# Antibody Fv variants against a Cerasicoccus ferric uptake regulation protein

Target sequence: MLEALREHGMRITATRKRLVSVLFEAATPLSVEAIHRKLGRNTFDLVTLYRCLGAFEEASVLQVVRDEQGKALYEMIDTAHGHHHHVICRKCGKIDCLDACMIGPFEDAARKLGYEDLSHRLELYGLCAGCR

Starting Fv: VH: QVQLVQSGAEVKKPGASVKVSCKGSGYTSTINNIHWVRQAPGQRLEWIGEILSNFRIAYYNQKFKGRVTLTVDISASTAYMELSSLRSEDTAVYYCARIIPIPSYDDDEDVWGQGTLVTVSS VL: DVVMTQSPLSLPVTPGEPASISCRSSQSLLDDDGGNYLNWYLQKPGQSPQLLIYGGSNRYSGVPDRFSGSGSGTDFTLKISRVEAEDVGVYYCMQSVDETSTFGQGTKVEIK

In silico complex, binder last:
């Protein structure tokens, strides 16, 4: 993952080392505000943090999960899971990882219509066992 | 109070190894991103390396290539530096430090251990 | 390797006078993230180093206003507007811009 940043032309700065540690320690995806707070107030501003997170996303080091209100939450890509999706509890906000992507039939249908270079975004929302 | 507390002074013979410990205490923060720095008597500070504890990835000063190993025991909040094939010029005070370019308000302070004197003599 | 060069290496001062210490790096410490990866430390006699300035120009918590840092890229300066007796010691710059870190040679500040 740190090698991926270098392959995308990024230096392994002290701030990027810290940011990766913050994201690794997180139990759930974090908002930009939560990440900024964990990095510290006297670091680079929010604009710089957004730019850094965007570069991490382009390097496939992290991915964006959107809550039901559309707010961006950031988490590290877990190489053991590969491509995965999340289910989010509407009531308590609990987030669980779905280990597999089952989008294949929809992709096949799109290819039959002549589309290629497909991508998708999927989050599920519902009630967890504790909230139902 | 955040503290880094190092193991006590050591006297070693040339060719031996030394393992210095650095235990974090004071609040629940882990020992993430621990640096090791040494200072021979009357000399400048010399950076040895850094460990990214969560990933167990270390970066080393090339001068120490093959002789230094940085490790961590996260459950014990303790970082370790092992230096092998000791020479008399390795006599120095060895520091661990949480050297952060980005202090936060409560948890991420720039903190240095008290230093560990390692003396290498025959 | 990034080489850090401090100037002067020895700086005798009279209390109440200003002092200025230069640090130059062999490559830019300014990253595309907008940050300068340069810190200044003071090591007082018999003590561990302590942080004064981070990110080139930001005073660390509890550091007196007489200390200031400036510069960007390859050239950085630490200034003490009015040296006090407690300011004696060795001042170091340190870079952390890419994987490894490097200290400068140190500048010994002492009362003449």
């Amino acid at each position: 993952m740190l090698e991926a940043l270098r392959e995308h032309g990024m230096r392994i700065t002290a701030t990027r080392k810290r940011l990766v540690s913050v994201l690794f320690e997180a139990a759930t995806p974090l908002s930009v505000e939560a990440i900024h707070r964990k990095l510290g107030r006297n670091t680079f501003d929010l604009v710089t943090l957004y730019r850094c997170l965007g570069a991490f996303e382009e390097a496939s080091v992290l991915q964006v999960v959107r809550d039901e209100q559309g707010k961006a939450l950031y988490e590290m890509i877990d190489t053991a899971h590969g491509h995965h999706h999340h289910v989010i509890c509407r009531k308590c906000g609990k987030i669980d990882c779905l280990d597999a992507c089952m989008i294949g039939p929809f992709e096949d249908a799109a290819r039959k219509l002549g589309y290629e270079d497909l991508s998708h975004r999927l989050e599920l929302y519902g009630l967890c066992a504790g909230c139902r | 109070q955040v503290q880094l507390v190092q193991s006590g002074a050591e006297v070693k013979k040339p060719g031996a190894s030394v393992k210095v410990s650095c235990k974090g205490s004071g609040y629940t923060s882990t020992i993430n991103n621990i640096h090791w720095v040494r200072q021979a008597p009357g000399q400048r500070l010399e950076w040895i390396g850094e460990i990214l504890s969560n990933f167990r990835i270390a970066y080393y000063n090339q001068k120490f290539k093959g002789r230094v190993t940085l490790t961590v025991d996260i459950s014990a909040s303790t970082a370790y530096m092992e230096l092998s094939s000791l020479r008399s010029e390795d006599t120095a005070v060895y520091y661990c430090a949480r050297i952060i370019p980005i202090p936060s308000y409560d948890d991420d302070e720039d903190v240095w251990g008290q230093g560990t004197l390692v003396t290498v003599s025959s | 390797d990034v080489v850090m060069t401090q100037s002067p290496l020895s700086l005798p001062v009279t209390p109440g006078e200003p002092a200025s210490i230069s640090c130059r790096s062999s490559q830019s410490l300014l990253d595309d993230d907008g940050g300068n990866y340069l810190n200044w430390y003071l090591q007082k006699p018999g003590q561990s180093p302590q942080l004064l300035i981070y990110g080139g120009s930001n005073r660390y918590s509890g550091v007196p206003d007489r200390f200031s840092g400036s510069g960007s890229g390859t050239d950085f300066t630490l200034k003490i507007s009015r040296v006090e007796a407690e300011d004696v010691g060795v001042y170091y710059c340190m870079q952390s811009v890419d994987e490894t870190s490097t200290f400068g040679q140190g500048t010994k500040v002492e009362i003449k």

The site centres on a loop, Arg11 to Thr13, and the helix running from Ala14 to Glu25. Arg6 and a second loop, Gly40 to Phe44, extend it. The surface is rich in basic side chains, with aromatic patches at Phe24 and Phe44.

Binder residues carry H: for the heavy chain or L: for the light chain, and target residues have no prefix. Numbering is sequential along each chain. Each design is built on and compared with the baseline, the best design so far. All structures and outcomes here are computed, and none has been checked by experiment.

## 1. L:D31G

L:D31G is predicted to impair binding. In the baseline, L:Asp31 of CDR-L1 forms salt bridges with Arg11 and Arg16 and rests against Thr13. Glycine offers neither charge nor side chain, which probably accounts for the loss, although the variant has no reliable pose to inspect.

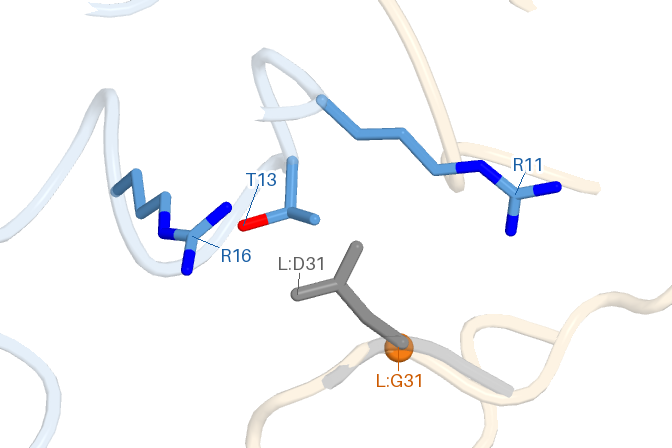
L:D31G beside Arg11, Thr13 and Arg16, with the old residue in gray, the new one in orange and the target's residues in blue. Each close-up shows one of several predicted models, with close polar atoms joined by dashes; only those that persist from model to model count as bonds in the text.

## 2. H:Y59D/L:Y37N

Together, H:Y59D/L:Y37N are predicted to impair binding severely. H:Tyr59 in CDR-H2 lies against Lys17, while L:Tyr37 in CDR-L1 covers Thr13, Ala14 and Thr15 and hydrogen-bonds to both threonines. The shorter replacements probably cannot span the same gaps. Their placement is uncertain, and their effects cannot be separated.

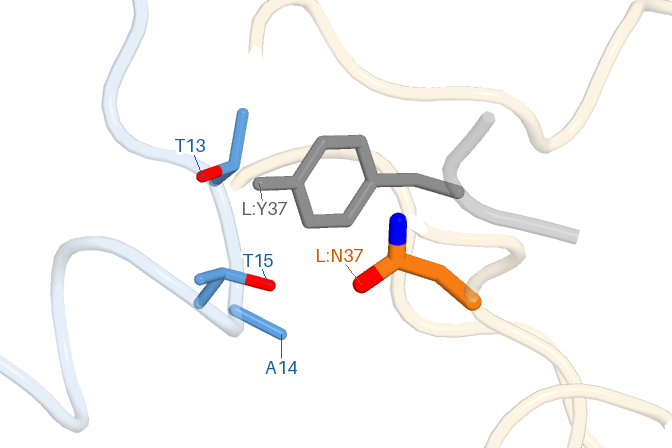
L:Y37N with Thr13, Ala14 and Thr15.

## 3. H:E50W/H:Y105D

Predicted binding is greatly impaired by H:E50W/H:Y105D. H:Glu50 in CDR-H2 makes a salt bridge with Lys17, and H:Tyr105 in CDR-H3 leans on Arg41. Tryptophan replaces a complementary charge with bulk, and aspartate gives up an aromatic face. Either could be responsible, and no dependable bound structure emerges.

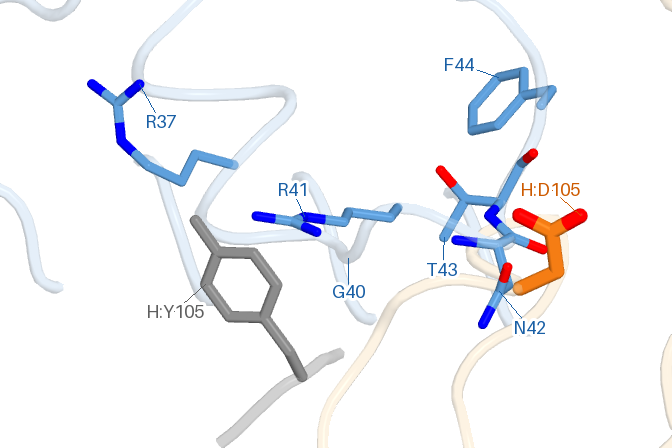
H:Y105D, overlaid on the baseline pose, with Arg37 and the loop from Gly40 to Phe44.

## 4. H:T30K/L:Y37H

The pair H:T30K/L:Y37H is predicted to impair binding. H:Thr30 in CDR-H1 has no persistent target contact, so suspicion falls on L:Tyr37. Histidine keeps a ring but may be too short to reach Thr13 and Thr15 in the same way. The new contacts are unresolved, and an added lysine could also be unfavorable near this basic site.

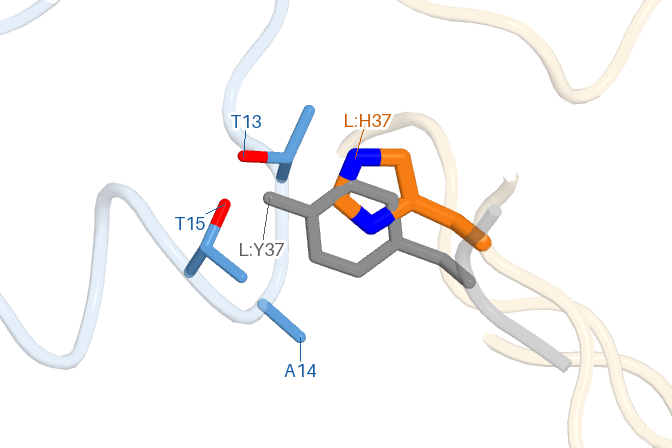
L:Y37H next to Thr13, Ala14 and Thr15.

## 5. H:P101K/L:E99V

With H:P101K/L:E99V, predicted binding is sharply impaired. H:Pro101 in CDR-H3 sits against Ala14. L:Glu99 in CDR-L3 forms a salt bridge with Arg6, and its backbone hydrogen-bonds to Ile12 and Lys17. Valine cannot keep the salt bridge, and lysine brings a long cationic chain toward a basic helix. Both are plausible costs, but the model cannot place this variant with confidence.

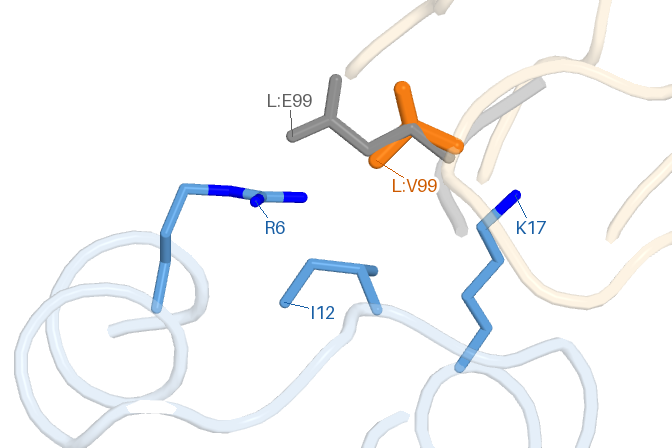
L:E99V, superposed on the baseline pose, with Arg6, Ile12 and Lys17.

## 6. L:D33S

L:D33S alone is predicted to impair binding heavily. L:Asp33 in CDR-L1 touches Phe44, a contact that hardly explains so large an effect, and the serine variant has no trustworthy pose. Arg16 and Arg51 lie nearby, so the carboxylate may supply a longer-range attraction that serine lacks.

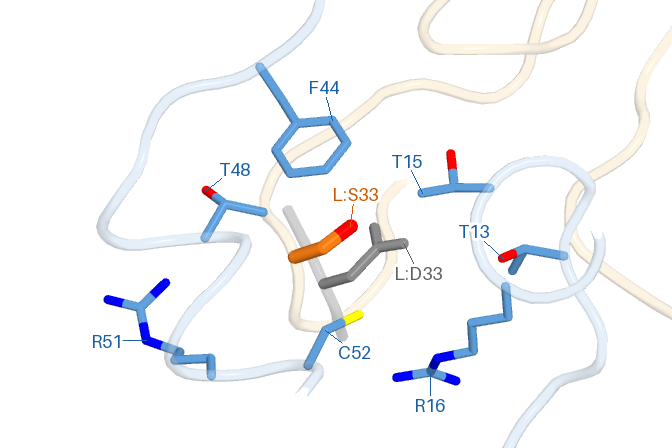
L:D33S among target residues including Arg16, Phe44 and Arg51.

## 7. L:D33Q/L:V97D

Combining L:D33Q/L:V97D is predicted to impair binding markedly. Glutamine removes the charge beside Phe44, while aspartate adds one in CDR-L3, where L:Val97 only grazes Arg11, Ile12 and Thr13. The bound arrangement is uncertain. Since net charge is unchanged, overall acidity appears insufficient by itself.

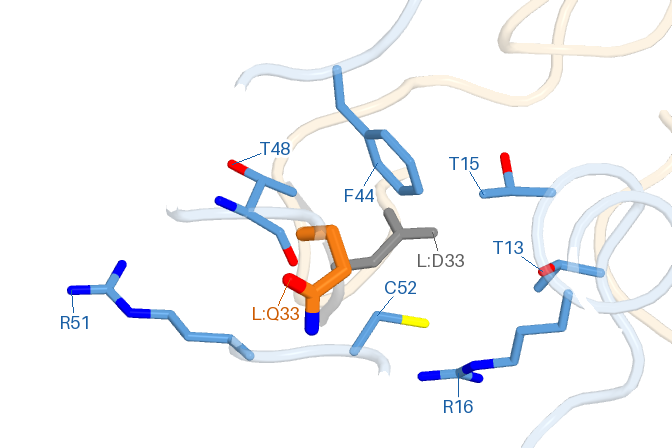
L:D33Q with Thr15, Arg16, Phe44 and Arg51 among its surroundings.

## 8. L:D33V/L:V97H

L:D33V/L:V97H strongly impairs predicted binding. Valine might seem a natural partner for Phe44, yet no convincing complex results. All three replacements of L:Asp33 remove its charge and fare badly, consistent with an electrostatic role, though here the histidine beside the Arg11 loop may contribute.

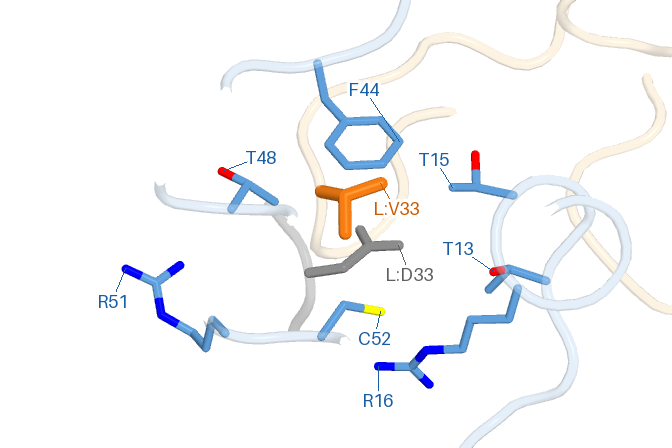
L:D33V in the neighborhood of Arg16, Phe44, Thr48 and Arg51.

## 9. H:N54H

H:N54H is predicted to improve binding. H:Asn54 in CDR-H2 contacts Phe24 and hydrogen-bonds to Glu25. Histidine retains both interactions and also lies against Glu25, so its ring probably adds useful surface while remaining a polar partner. This design replaces the starting Fv as the baseline.

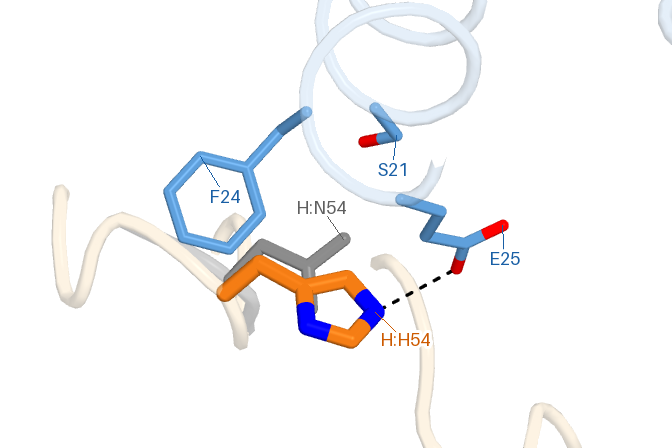
H:N54H with Ser21, Phe24 and Glu25.

## 10. L:L29Y

Predicted binding is badly impaired by L:L29Y. L:Leu29 makes no lasting target contact and the variant's pose is unsettled, so contacts give no explanation. The leucine may support the shape of CDR-L1, where its neighbors L:Ser28 and L:Leu30 hold Arg11 through backbone hydrogen bonds.

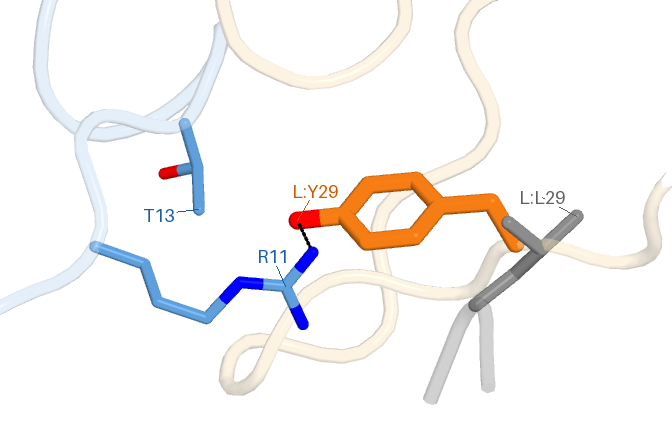
L:L29Y shown with Arg11 and Thr13.

## 11. H:S53P/L:G35I

The substitutions H:S53P/L:G35I are predicted to improve binding. L:Gly35 in CDR-L1 has no stable target contact, whereas isoleucine reaches Phe44, a good nonpolar match. Neither H:Ser53 nor H:Pro53 steadily engages the target, though proline may stiffen CDR-H2.

Elsewhere, H:Glu50 gains packing against Lys17 and H:Ser104 against Gly40, while H:Asn32 and H:His54 lose their hydrogen bonds to Glu25. Neither substitution can be credited alone, and both join H:N54H in the baseline.

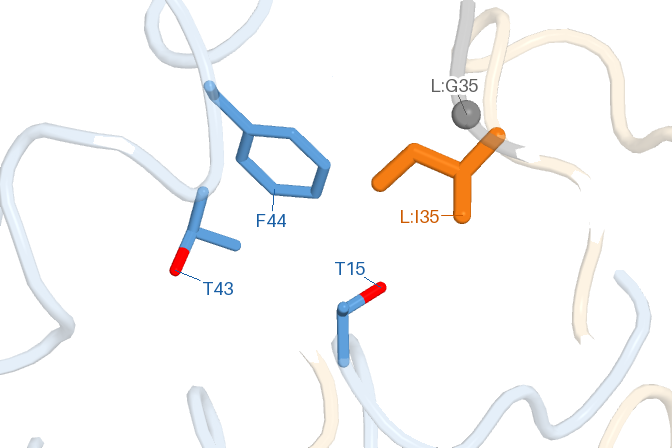
L:G35I with Thr15, Thr43 and Phe44.

## 12. L:L29W

L:L29W is predicted to impair binding severely. In this baseline L:Leu29 just brushes Arg11, and the tryptophan variant cannot be positioned reliably. As with tyrosine, a large ring may distort CDR-L1, but the contacts do not establish this.

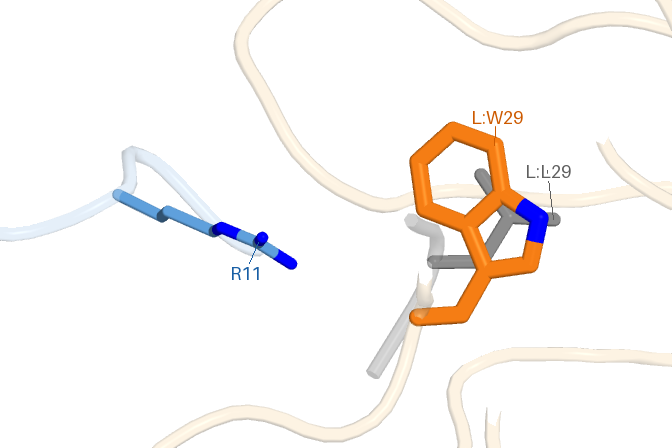
L:L29W and the target's Arg11.

## 13. H:L52K

Introducing H:L52K greatly impairs predicted binding. H:Leu52 in CDR-H2 rests against Lys17, whose hydrocarbon stem suits a nonpolar neighbor. A second lysine could repel Lys17 and compete for H:Glu50, though there is no firm pose to confirm it.

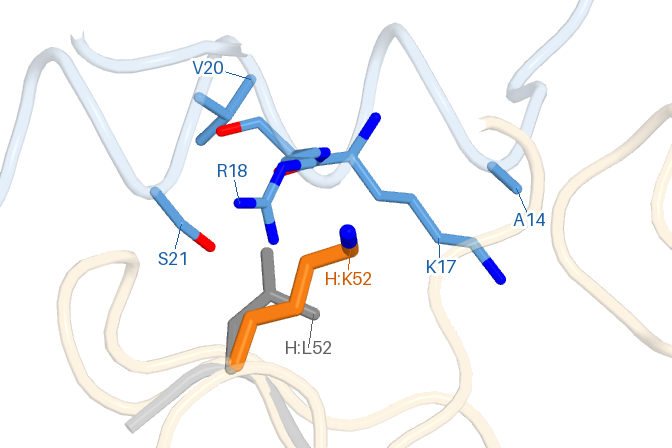
H:L52K, placed on the baseline pose, with Ala14, Lys17, Arg18, Val20 and Ser21.

## 14. H:Y59F/L:V97M

H:Y59F/L:V97M is predicted to impair binding by a wide margin. Phenylalanine keeps the tyrosine's contacts with Ile12 and Lys17 and adds Leu2. Methionine packs against Arg11, which valine only skims.

However, three hydrogen bonds disappear: H:Asn33 to Ser21, H:Tyr105 to the Arg37 backbone, and the L:Leu30 backbone to Arg11. The local gains may come at the cost of the wider fit, with each substitution's share unknown.

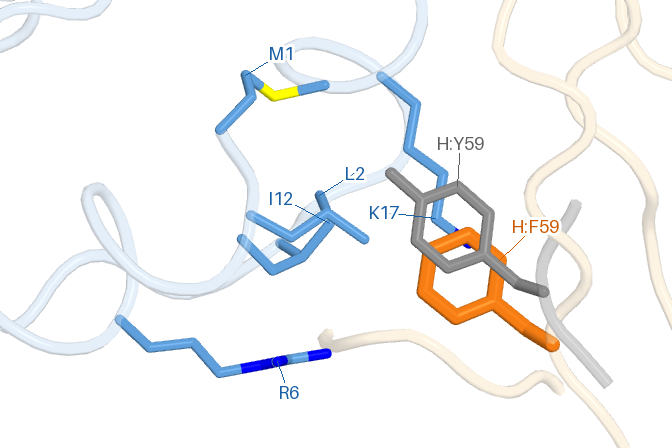
H:Y59F with Met1, Leu2, Arg6, Ile12 and Lys17.

## 15. L:V97Q

On its own, L:V97Q is predicted to impair binding strongly. Glutamine turns valine's glancing contact into packing and a hydrogen bond with Arg11. Yet H:Asn33 again loses its bond to Ser21, and H:Tyr105 its bond to Arg37. A longer side chain here may shift the Fv enough to disturb the heavy-chain contacts.

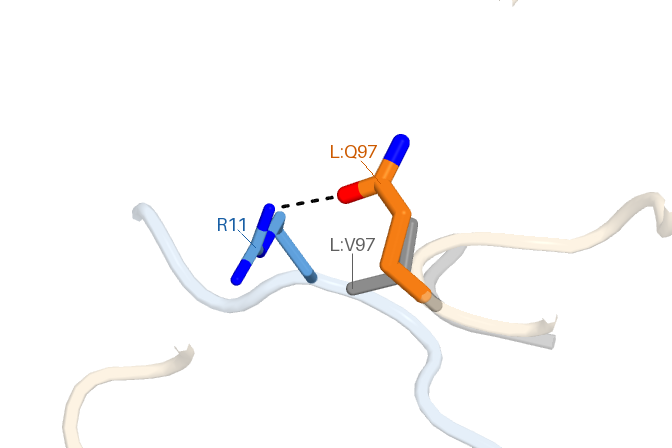
L:V97Q alongside Arg11.

## The resulting Fv

The best design overall is design 11, carrying H:S53P/H:N54H/L:G35I. It is predicted to bind far better than the starting Fv, and its interface is modelled with moderate confidence.

Final sequence: VH: QVQLVQSGAEVKKPGASVKVSCKGSGYTSTINNIHWVRQAPGQRLEWIGEILPHFRIAYYNQKFKGRVTLTVDISASTAYMELSSLRSEDTAVYYCARIIPIPSYDDDEDVWGQGTLVTVSS VL: DVVMTQSPLSLPVTPGEPASISCRSSQSLLDDDGINYLNWYLQKPGQSPQLLIYGGSNRYSGVPDRFSGSGSGTDFTLKISRVEAEDVGVYYCMQSVDETSTFGQGTKVEIK

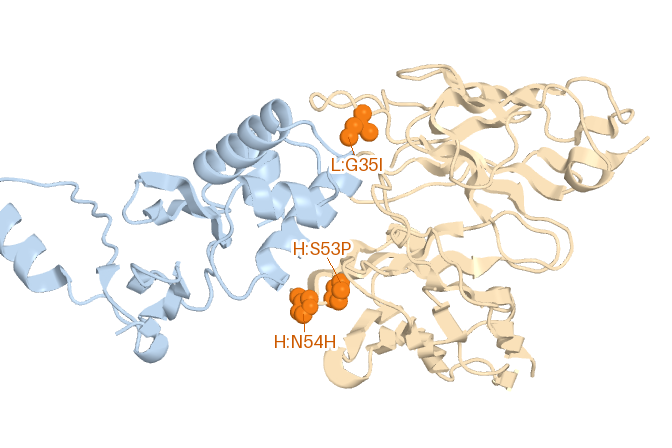
The whole final complex, with the target in pale blue, the binder in pale orange and side chains that differ from the start as orange spheres.

## What this target wants from a binder

The predictions favor acidic side chains placed against particular basic residues: L:Asp31 at Arg11 and Arg16, L:Asp98 and L:Glu99 at Arg6, H:Glu50 at Lys17, and H:Asp108 at Arg18. Of these, only L:Asp31 is varied alone. L:Asp33 is also preferred, despite forming no salt bridge.

Around those charges, they favor close packing: L:Tyr37 with its ring and hydroxyl over Thr13 to Thr15, nonpolar H:Leu52 and aromatic H:Tyr59 along Lys17, and the polar ring of H:His54 against Phe24 and Glu25. Hydrophobic L:Ile35 at Phe44 is favored in combination with H:Pro53.

They argue against stripping acids from CDR-L1, placing lysine beside Lys17, replacing L:Leu29 with a large aromatic residue, or lengthening L:Val97. An added local contact is worth judging by what happens to the rest of the interface.